The target is an ankyrin repeat domain-containing protein from Shewanella.

Target sequence: MNIYSFISSVFLWAVISTPIYAKPVGTGAETLASPEQLSDYFFAAARVGDIEVLSTFIDAGFPIDQANQKSYTALMVAAYAGQYSVTDLLLQRGANACVQDKRGNTAIMGALIKAEFRIVSLLYSYECDESLINKSGMSLEEFARYWGQADKLKAIKDSV

Starting minibinder sequence: MKLSEVYKGFAEEVPKEIQEYLDSGDDEEMLERAKKAEKTVEKLLGLMEKKVEEIKKNSPNPGKEAEEAIEYYIKIAILLALALLNPSQ

This is the structural model for those sequences.
């Protein structure tokens, strides 16, 4: 018997034995199964660029566009962190590039602030409606101008 | 020496009552969740072994790094498996 069999047996045994016949309060299962703790690992994987862990979450059915408590999706977190491969994975797996955070900003706007221009180019291919504005009333082009990135955004648009 | 051999002493057989419940077919949804959880755990433990082998080859201080990697992957495996087995994630 190896560690794989041990872990699987413990999980299956806990599921069968505990939730069906009792409503235990303060069990180890409640502590281990916190939705917030699981979400923290998902966003950490996006931030540090752990493709294989992130892919495993998505394959297991973790909601790809789940926002954290700061209103950020994993796509935004990856874009802000400069994680090109994670950003690409999330987009290929159907992440919505046009979700807006609490300021109305999209992932591409955050990538612009962070000067992550490879990621800006990648996200530009997943077009949002050009009429989309943030809560300051700025379109993507106005946002780039405000942050001094207008020339970079123009260069990216011309290369498409 | 493989890390799986270090932990071999913690492995247990699934209790017979649990095996019979899983094989009953009376709860197909629960069985599907259990199969998905098992597949997810197997994937993460494979990633863990790969990372530990990489650490052994490349790290000047492999003992501590391997310990941290094992803890990381096992915590994720436990949390994902529990979420899959509990639909109110």
């Amino acid at each position: 018997m190896n560690i794989y069999s041990f872990i699987s047996s413990v999980f299956l045994w806990a599921v069968i034995s505990t939730p069906i016949y009792a409503k235990p309060v303060g069990t180890g299962a409640e502590t281990l199964a916190s939705p917030e703790q699981l979400s923290d690992y998902f966003f950490a994987a996006a931030r540090v660029g752990d493709i294989e862990v992130l892919s495993t979450f998505i394959d297991a059915g973790f909601p790809i566009d789940q926002a954290n408590q700061k209103s950020y999706t994993a796509l935004m977190v990856a874009a802000y962190a400069g994680q090109y491969s994670v950003t690409d994975l999330l987009l290929q797996r159907g992440a919505n590039a046009c979700v807006q955070d609490k300021r109305g900003n999209t992932a591409i706007m955050g990538a612009l602030i962070k000067a992550e221009f490879r990621i800006v180019s990648l996200l530009y291919s997943y077009e949002c409606d050009e009429s989309l504005i943030n809560k300051s009333g700025m379109s993507l082009e106005e946002f780039a101008r405000y942050w001094g990135q207008a020339d970079k955004l123009k260069a990216i648009k011309d290369s498409v | 020496m493989k890390l799986s051999e270090v932990y071999k002493g913690f492995a247990e057989e699934v209790p017979k009552e649990i095996q019979e419940y899983l094989d009953s077919g009376d709860d197909e949804e629960m069985l599907e969740r259990a199969k998905k959880a098992e597949k997810t755990v197997e994937k993460l433990l494979g990633l863990m072994e790969k990372k530990v082998e990489e650490i052994k080859k490349n790290s000047p201080n492999p003992g501590k790094e391997a310990e941290e990697a094992i803890e990381y992957y096992i915590k994720i495996a436990i949390l994902l498996a529990l979420a899959l087995l509990n639909p109110s994630q």

All structures and binding effects here are model predictions, and experiments might show something different.

The first trial makes K8S/Y21R in the starting design, where binder Lys8, in a loop, and Tyr21, in helix 1, have no steady target contact. Is this likely to improve, impair or maintain binding? It is predicted to improve it. Neither new residue makes steady contact, but the pose shifts and binder Tyr7 meets target Ile7. The benefit may be indirect and cannot be assigned to either edit. This design becomes the parent, the best so far, on which the next trial builds.

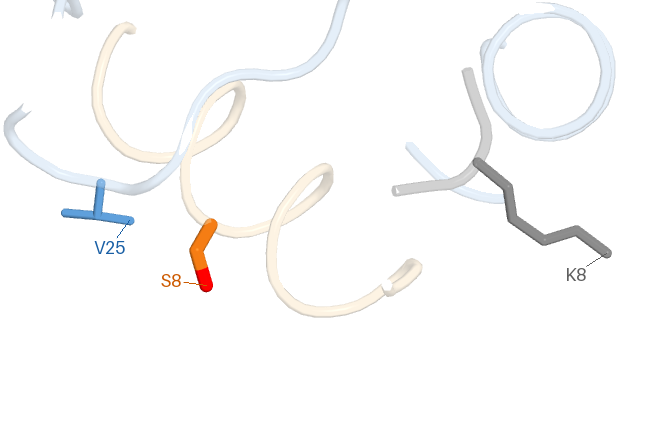
K8S near target Val25, with the old binder laid onto the new pose; in close-ups the old side chain is gray, the new one orange and target residues blue. In every panel, a dashed line is a polar contact in that particular model; a bond that most other predictions lack is treated as absent in the text.

I76M changes a helix 3 isoleucine that packs against target Tyr41 and Phe57. Does it hurt binding? No, it is predicted to help. Met76 keeps both aromatic partners and adds target Val53, probably because its longer, flexible chain reaches further across this hydrophobic patch. As the pose shifts, binder Lys36 hydrogen-bonds to the backbone of target Ala60, and binder Leu79 and Leu80 gain packing, though binder Lys75 leaves target Tyr41. The edit joins the parent.

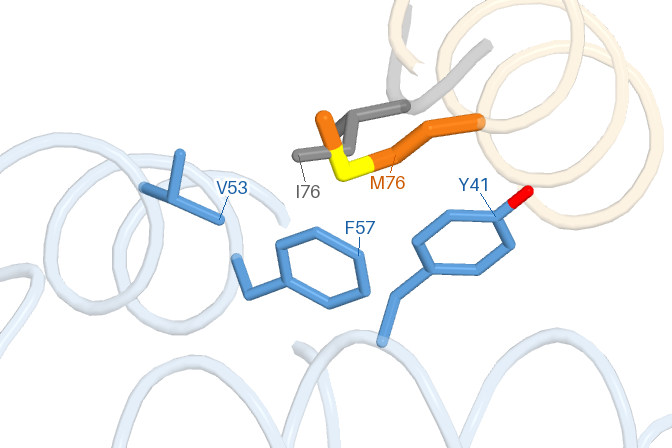
I76M with target Tyr41, Val53 and Phe57.

E5S replaces a loop glutamate with no lasting hold on the target. Does affinity stay intact? Yes, predicted affinity is about the same. Ser5 makes no steady contact either, which suggests the charge matters little here. The parent stays.

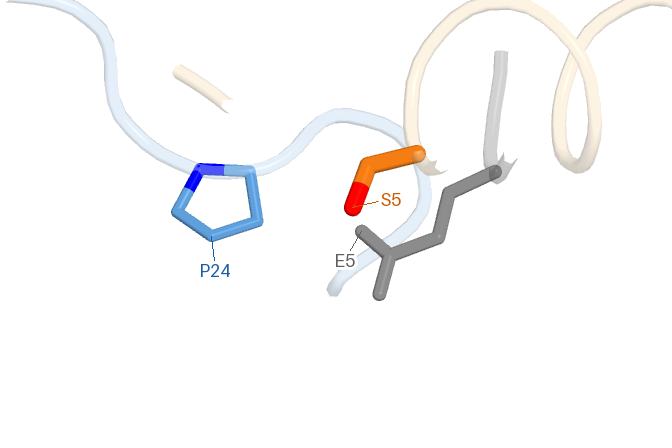
E5S near target Pro24.

L82S replaces a helix 3 leucine that only grazes target Leu32. Does the variant bind better or worse than the parent? Neither; computed binding looks about equal. In a shifted pose, Ser82 just brushes target Val15. The leucine probably buries too little surface to be missed, and the edit is not kept.

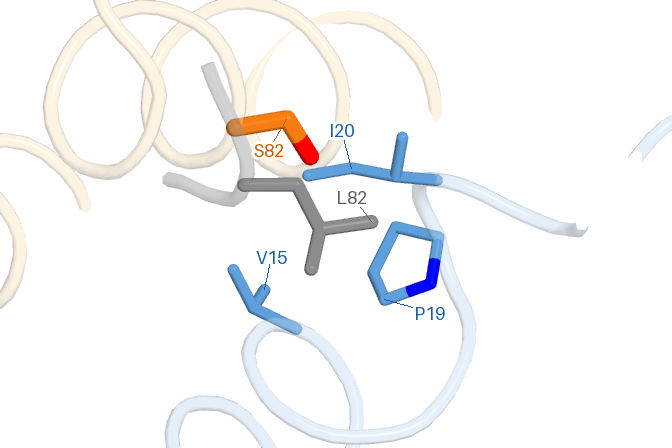
L82S with target Val15, Pro19 and Ile20, the old binder laid onto the new pose.

In D23I/L44Q, binder Asp23 of helix 1 starts out touching target Asn2 and hydrogen-bonding to the backbone of target Ile3, while binder Leu44 of helix 2 rests on target Thr56. What is the binding outcome? A large predicted reduction, so the parent stands. The complex cannot be modelled with confidence. Isoleucine cannot make the aspartate's hydrogen bond, and glutamine puts a polar group at a packing site, so either edit could be responsible.

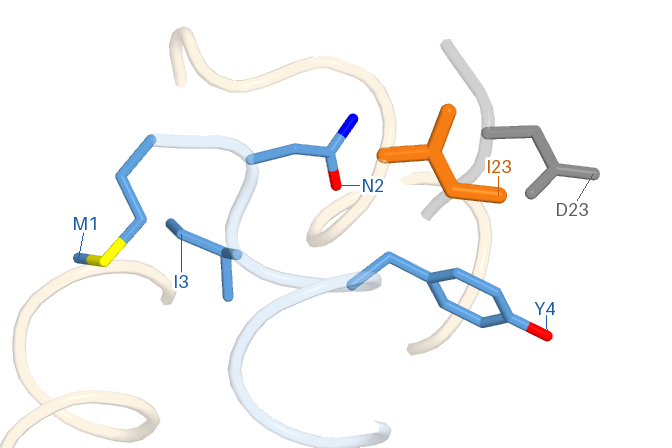
D23I with target Met1, Asn2, Ile3 and Tyr4.

F10L/L84I alters a loop phenylalanine lying against target Phe6 and Ile7, and a helix 3 leucine against target Ala60. Would one anticipate weaker binding than the parent's? No, comparable binding is expected. The pose moves and Leu10 has no steady partner, while Ile84 still meets Ala60. The contacts near the target's N-terminus seem dispensable. Neither edit is kept.

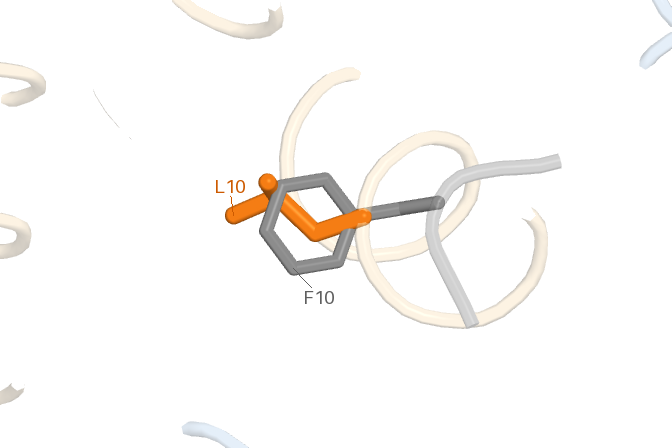
F10L, with the old binder laid onto the new pose and no target residue close enough to draw.

L45M changes a helix 2 leucine in contact with target Trp13. Does it improve, impair or maintain binding? It is predicted to maintain it. Met45 offers the tryptophan a similar nonpolar surface, and the shifted pose adds contacts with target Asn2, Ala14 and Thr18 to no clear benefit. The parent is unchanged.

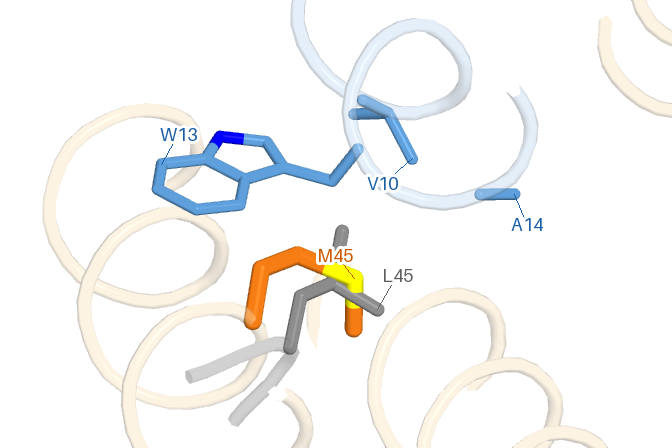
L45M with target Val10, Trp13 and Ala14.

I78L swaps a helix 3 isoleucine on target Phe11 for its isomer. Does binding suffer? No, the predicted effect is essentially neutral. Leu78 keeps Phe11 and adds target Leu32, while binder Val41 loses Phe11 as the pose adjusts. Gain and loss may cancel, and the edit is left behind.

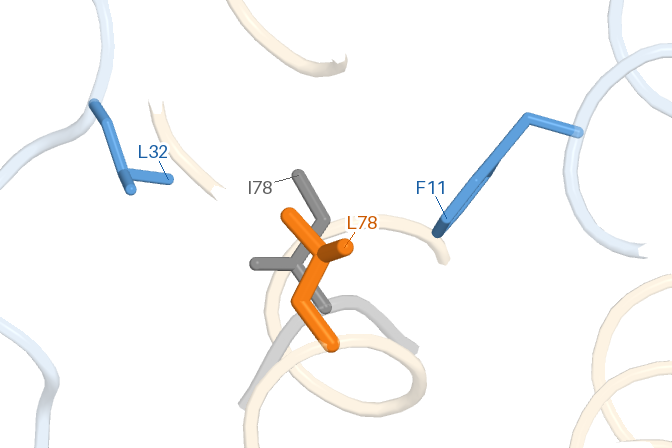
I78L with target Phe11 and Leu32.

Y7Q/L45I involves binder Tyr7, which touches target Ile7 and Ser8 and hydrogen-bonds to the latter, and binder Leu45 on target Trp13. Is affinity preserved? Yes, in the prediction it is. Gln7 retains the Ile7 contact and the hydrogen bond, and Ile45 touches target Trp13 and Ala14. Each replacement seems able to do its predecessor's job, and the parent remains.

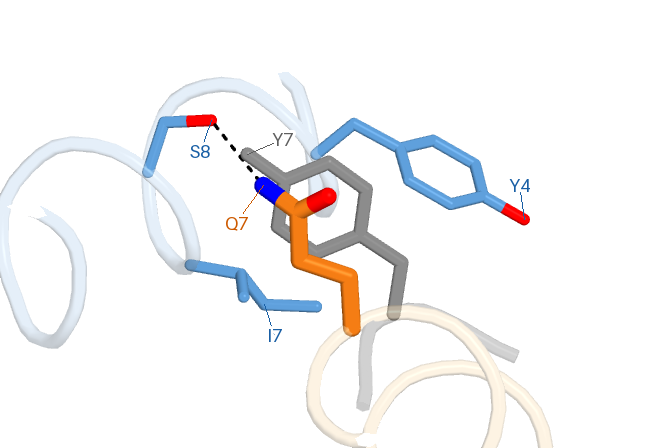
Y7Q with target Tyr4, Ile7 and Ser8.

L45Y/I74L changes the same leucine on target Trp13, along with a helix 3 isoleucine lacking steady target contact. Is binding better or worse than the parent's? Neither, by prediction, and the pair is set aside. Tyr45 stays on Trp13, and in the new pose Leu74 reaches target Phe11, Trp13, Ala14 and Tyr21. Extra packing on this N-terminal stretch again appears to earn little.

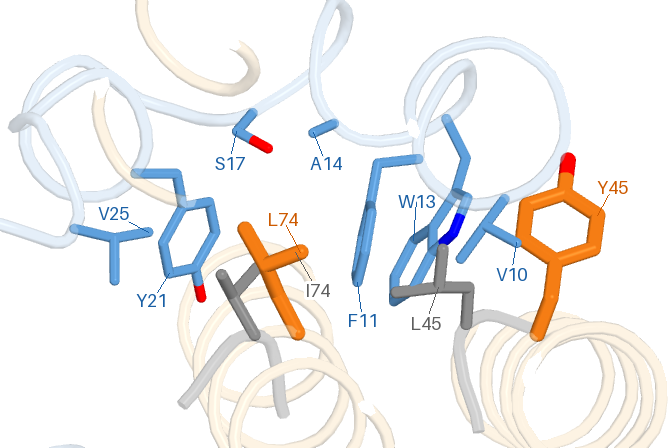
L45Y/I74L with target residues including Phe11, Trp13, Ala14 and Tyr21.

K56Q/A66M changes binder Lys56 in helix 2 and Ala66 in helix 3, neither in steady contact with the target. What happens to binding? A reduction is predicted, and the edits are dropped. The new residues make no steady contact either. The pose shifts and contacts with target Ile7 and Leu32 are lost, but similar losses were harmless with F10L/L84I, so the contacts do not explain this result.

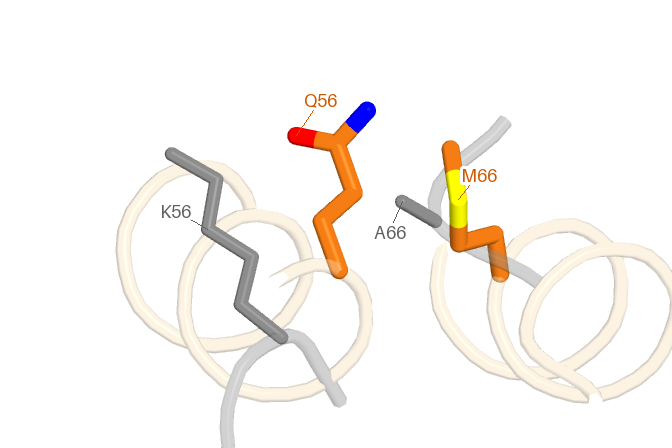
K56Q/A66M, with the old binder laid onto the new pose and no target residue near enough to draw.

V6Y/L44H replaces a loop valine that skims target Phe11 and the leucine resting on target Thr56. Would one anticipate weaker binding? Yes, far weaker binding is predicted, and the parent is retained. No reliable pose emerges. Both polar replacements of binder Leu44 accompany a collapse, suggesting a need for a nonpolar side chain, although neither is tested alone and the bulky Tyr6 could contribute here.

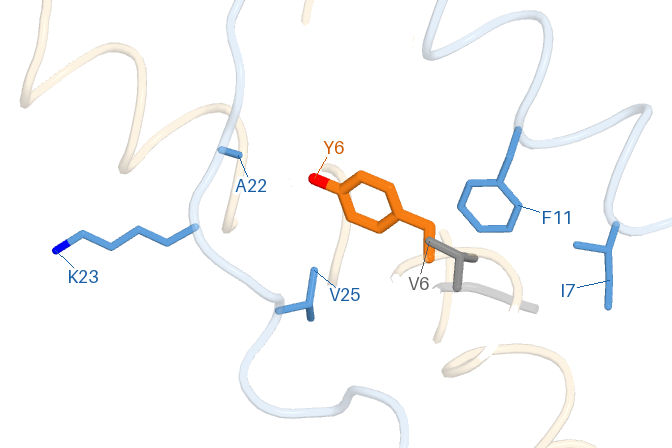
V6Y with target residues including Ile7, Phe11 and Ala22.

I70R/L84I edits helix 3, where binder Ile70 touches target Tyr21 and binder Leu84 touches target Ala60. Is binding improved, impaired or maintained? It is predicted to improve. Arg70 has no steady partner, Ile84 keeps Ala60, and a shift in pose brings binder Leu79 onto target Ala33. Arginine may suit an exposed position, but neither edit is tested alone, so the credit goes to the pair. Both enter the parent.

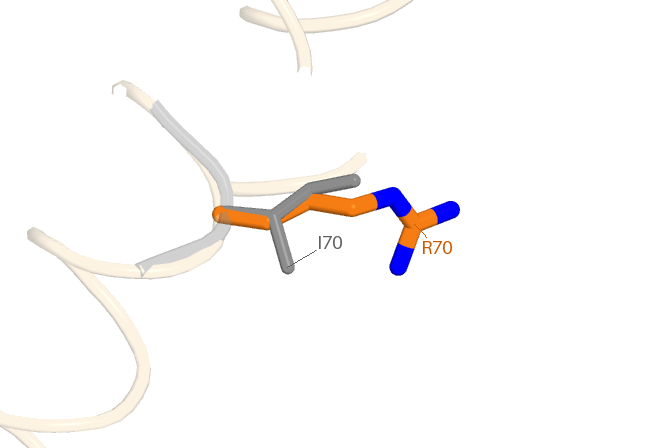
I70R, with the old binder laid onto the new pose and no target residue within drawing range.

K43E/I84K changes a helix 2 lysine lying against target Thr56 and the isoleucine on target Ala60. Does it hurt binding? Yes, predicted binding suffers greatly. Glu43 still touches Thr56, and Lys84 packs against Ala60 and hydrogen-bonds to its backbone, but binder Lys36 loses its hold on that alanine. Lys84 may displace it, and Glu43 may be repelled by nearby target Glu52. Neither edit is kept.

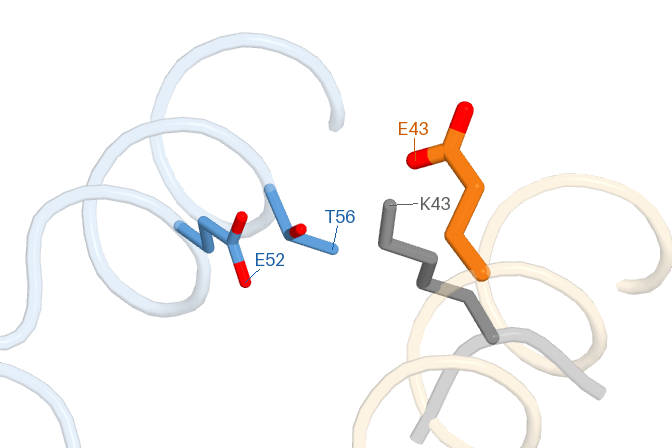
K43E with target Glu52 and Thr56.

L31S/M76V changes a helix 2 leucine without steady target contact and the methionine spanning target Tyr41, Val53 and Phe57. Does affinity remain intact? No, predicted affinity drops, so the parent stays. Ser31 has no steady partner. Val76 keeps the aromatics but misses Val53, which binder Leu47 also loses as the pose moves. This fits a need for reach at position 76, though L31S could also weaken the fold.

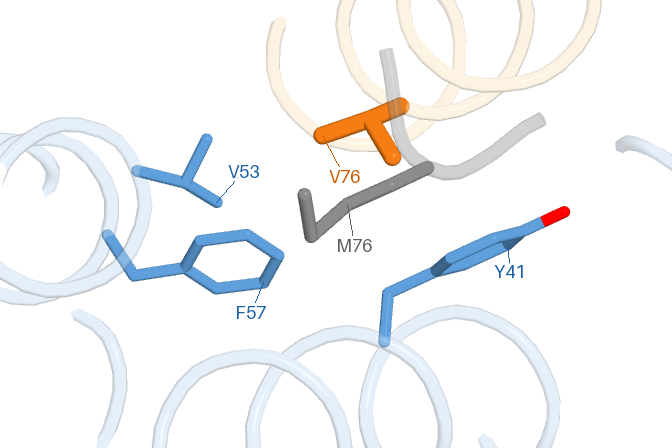
M76V with target Tyr41, Val53 and Phe57.

K43H/L80Y replaces the lysine on target Thr56 and a helix 3 leucine nestled against target Leu38, Phe57 and Ala60. Is the variant better or worse than the parent? Far worse in predicted binding, and it is discarded. No pose can be assigned with confidence. Tyrosine may be too large for the leucine's site, while histidine gives up the lysine's length and most of its charge; their effects cannot be separated.

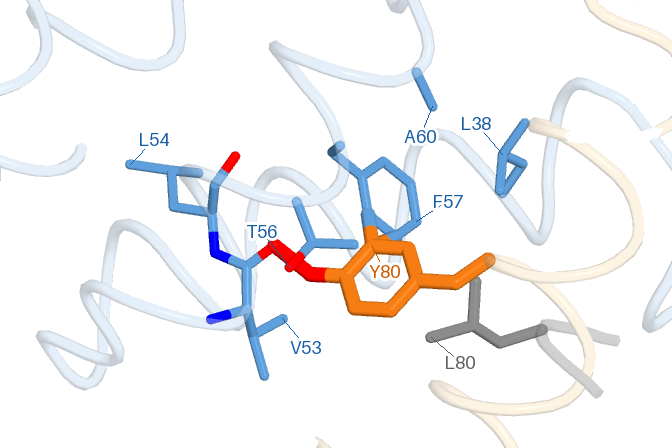
L80Y with target residues including Leu38, Phe57 and Ala60.

D23M/L47K changes binder Asp23, which has no steady contact in the current parent, and binder Leu47, which packs from helix 2 against target Glu52 and Val53. What is the outcome? A large reduction in predicted binding, leaving the parent in place. Met23 finds no steady partner. Lys47 forms a salt bridge with target Asp50 and keeps Glu52 but loses Val53, and the shifted pose breaks binder Lys36's hydrogen bond. An exposed salt bridge may be a poor trade for hydrophobic packing, though D23M could share the blame.

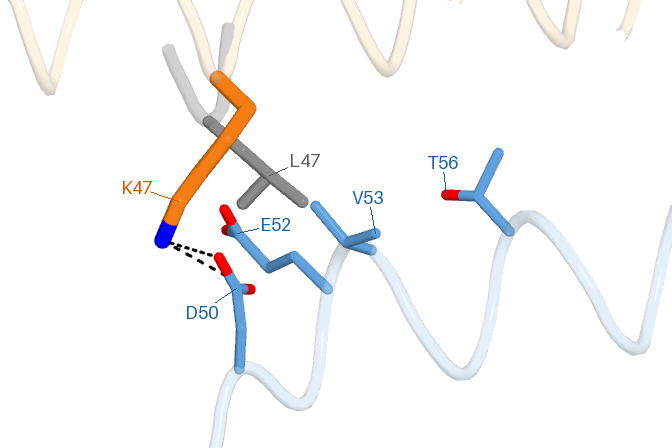
L47K with target Asp50, Glu52, Val53 and Thr56.

Q19I/K36N changes a helix 1 glutamine without steady target contact and the helix 2 lysine that packs against target Ala60 and hydrogen-bonds to its backbone. Would one anticipate weaker binding? No, comparable binding is expected. Ile19 makes no steady contact, while Asn36 preserves the hydrogen bond and binder Thr40 picks up packing on Ala60, perhaps compensating for the shorter side chain. The edits are not carried forward.

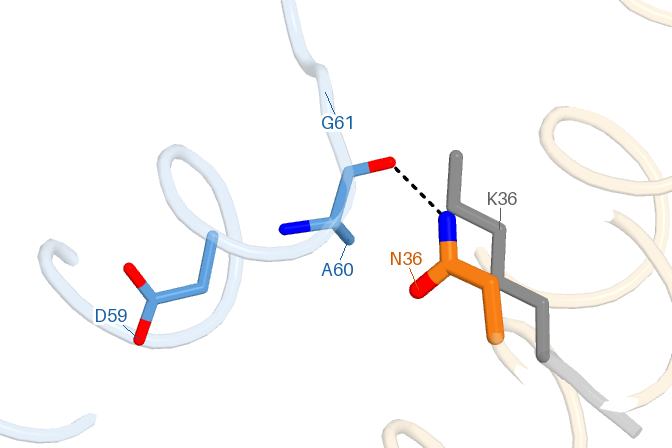
K36N with target Asp59, Ala60 and Gly61.

The best design overall carries K8S/Y21R/I70R/I76M/L84I. It is predicted to bind far better than the start, with a confidently modelled interface.

Final sequence: MKLSEVYSGFAEEVPKEIQERLDSGDDEEMLERAKKAEKTVEKLLGLMEKKVEEIKKNSPNPGKEAEEAREYYIKMAILLALAILNPSQ

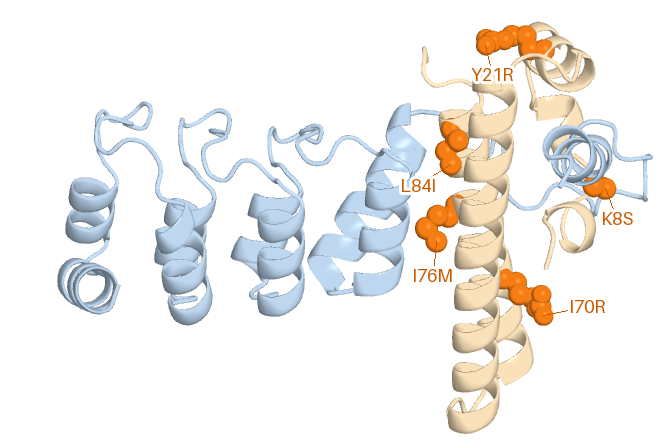
The final complex, with the target pale blue, the binder pale orange and side chains that differ from the start as orange spheres.

The predictions favor a binder whose helices 2 and 3 cover the largely hydrophobic surface around target Leu38, Tyr41, Val53, Thr56, Phe57 and Ala60. The clearest preference is for a long, flexible, nonpolar side chain at binder position 76, where methionine reaches target Val53. Around it, the models favor leucine at binder positions 44, 47 and 80, leucine or isoleucine at 84, lysine at 43, and a hydrogen-bond donor at 36 for the target's Ala60 backbone. Binder Tyr72 and Leu79 also pack against target Tyr41, and binder Lys50 forms a salt bridge with target Glu52, though these are never varied.

The predictions argue against polar or charged replacements at binder positions 44, 47 and 84, a bulky ring at 80, a short side chain at 76 and loss of the lysine at 43, with the caveat that each warning comes from paired edits. Extra contacts with the target's N-terminal stretch bring little predicted gain.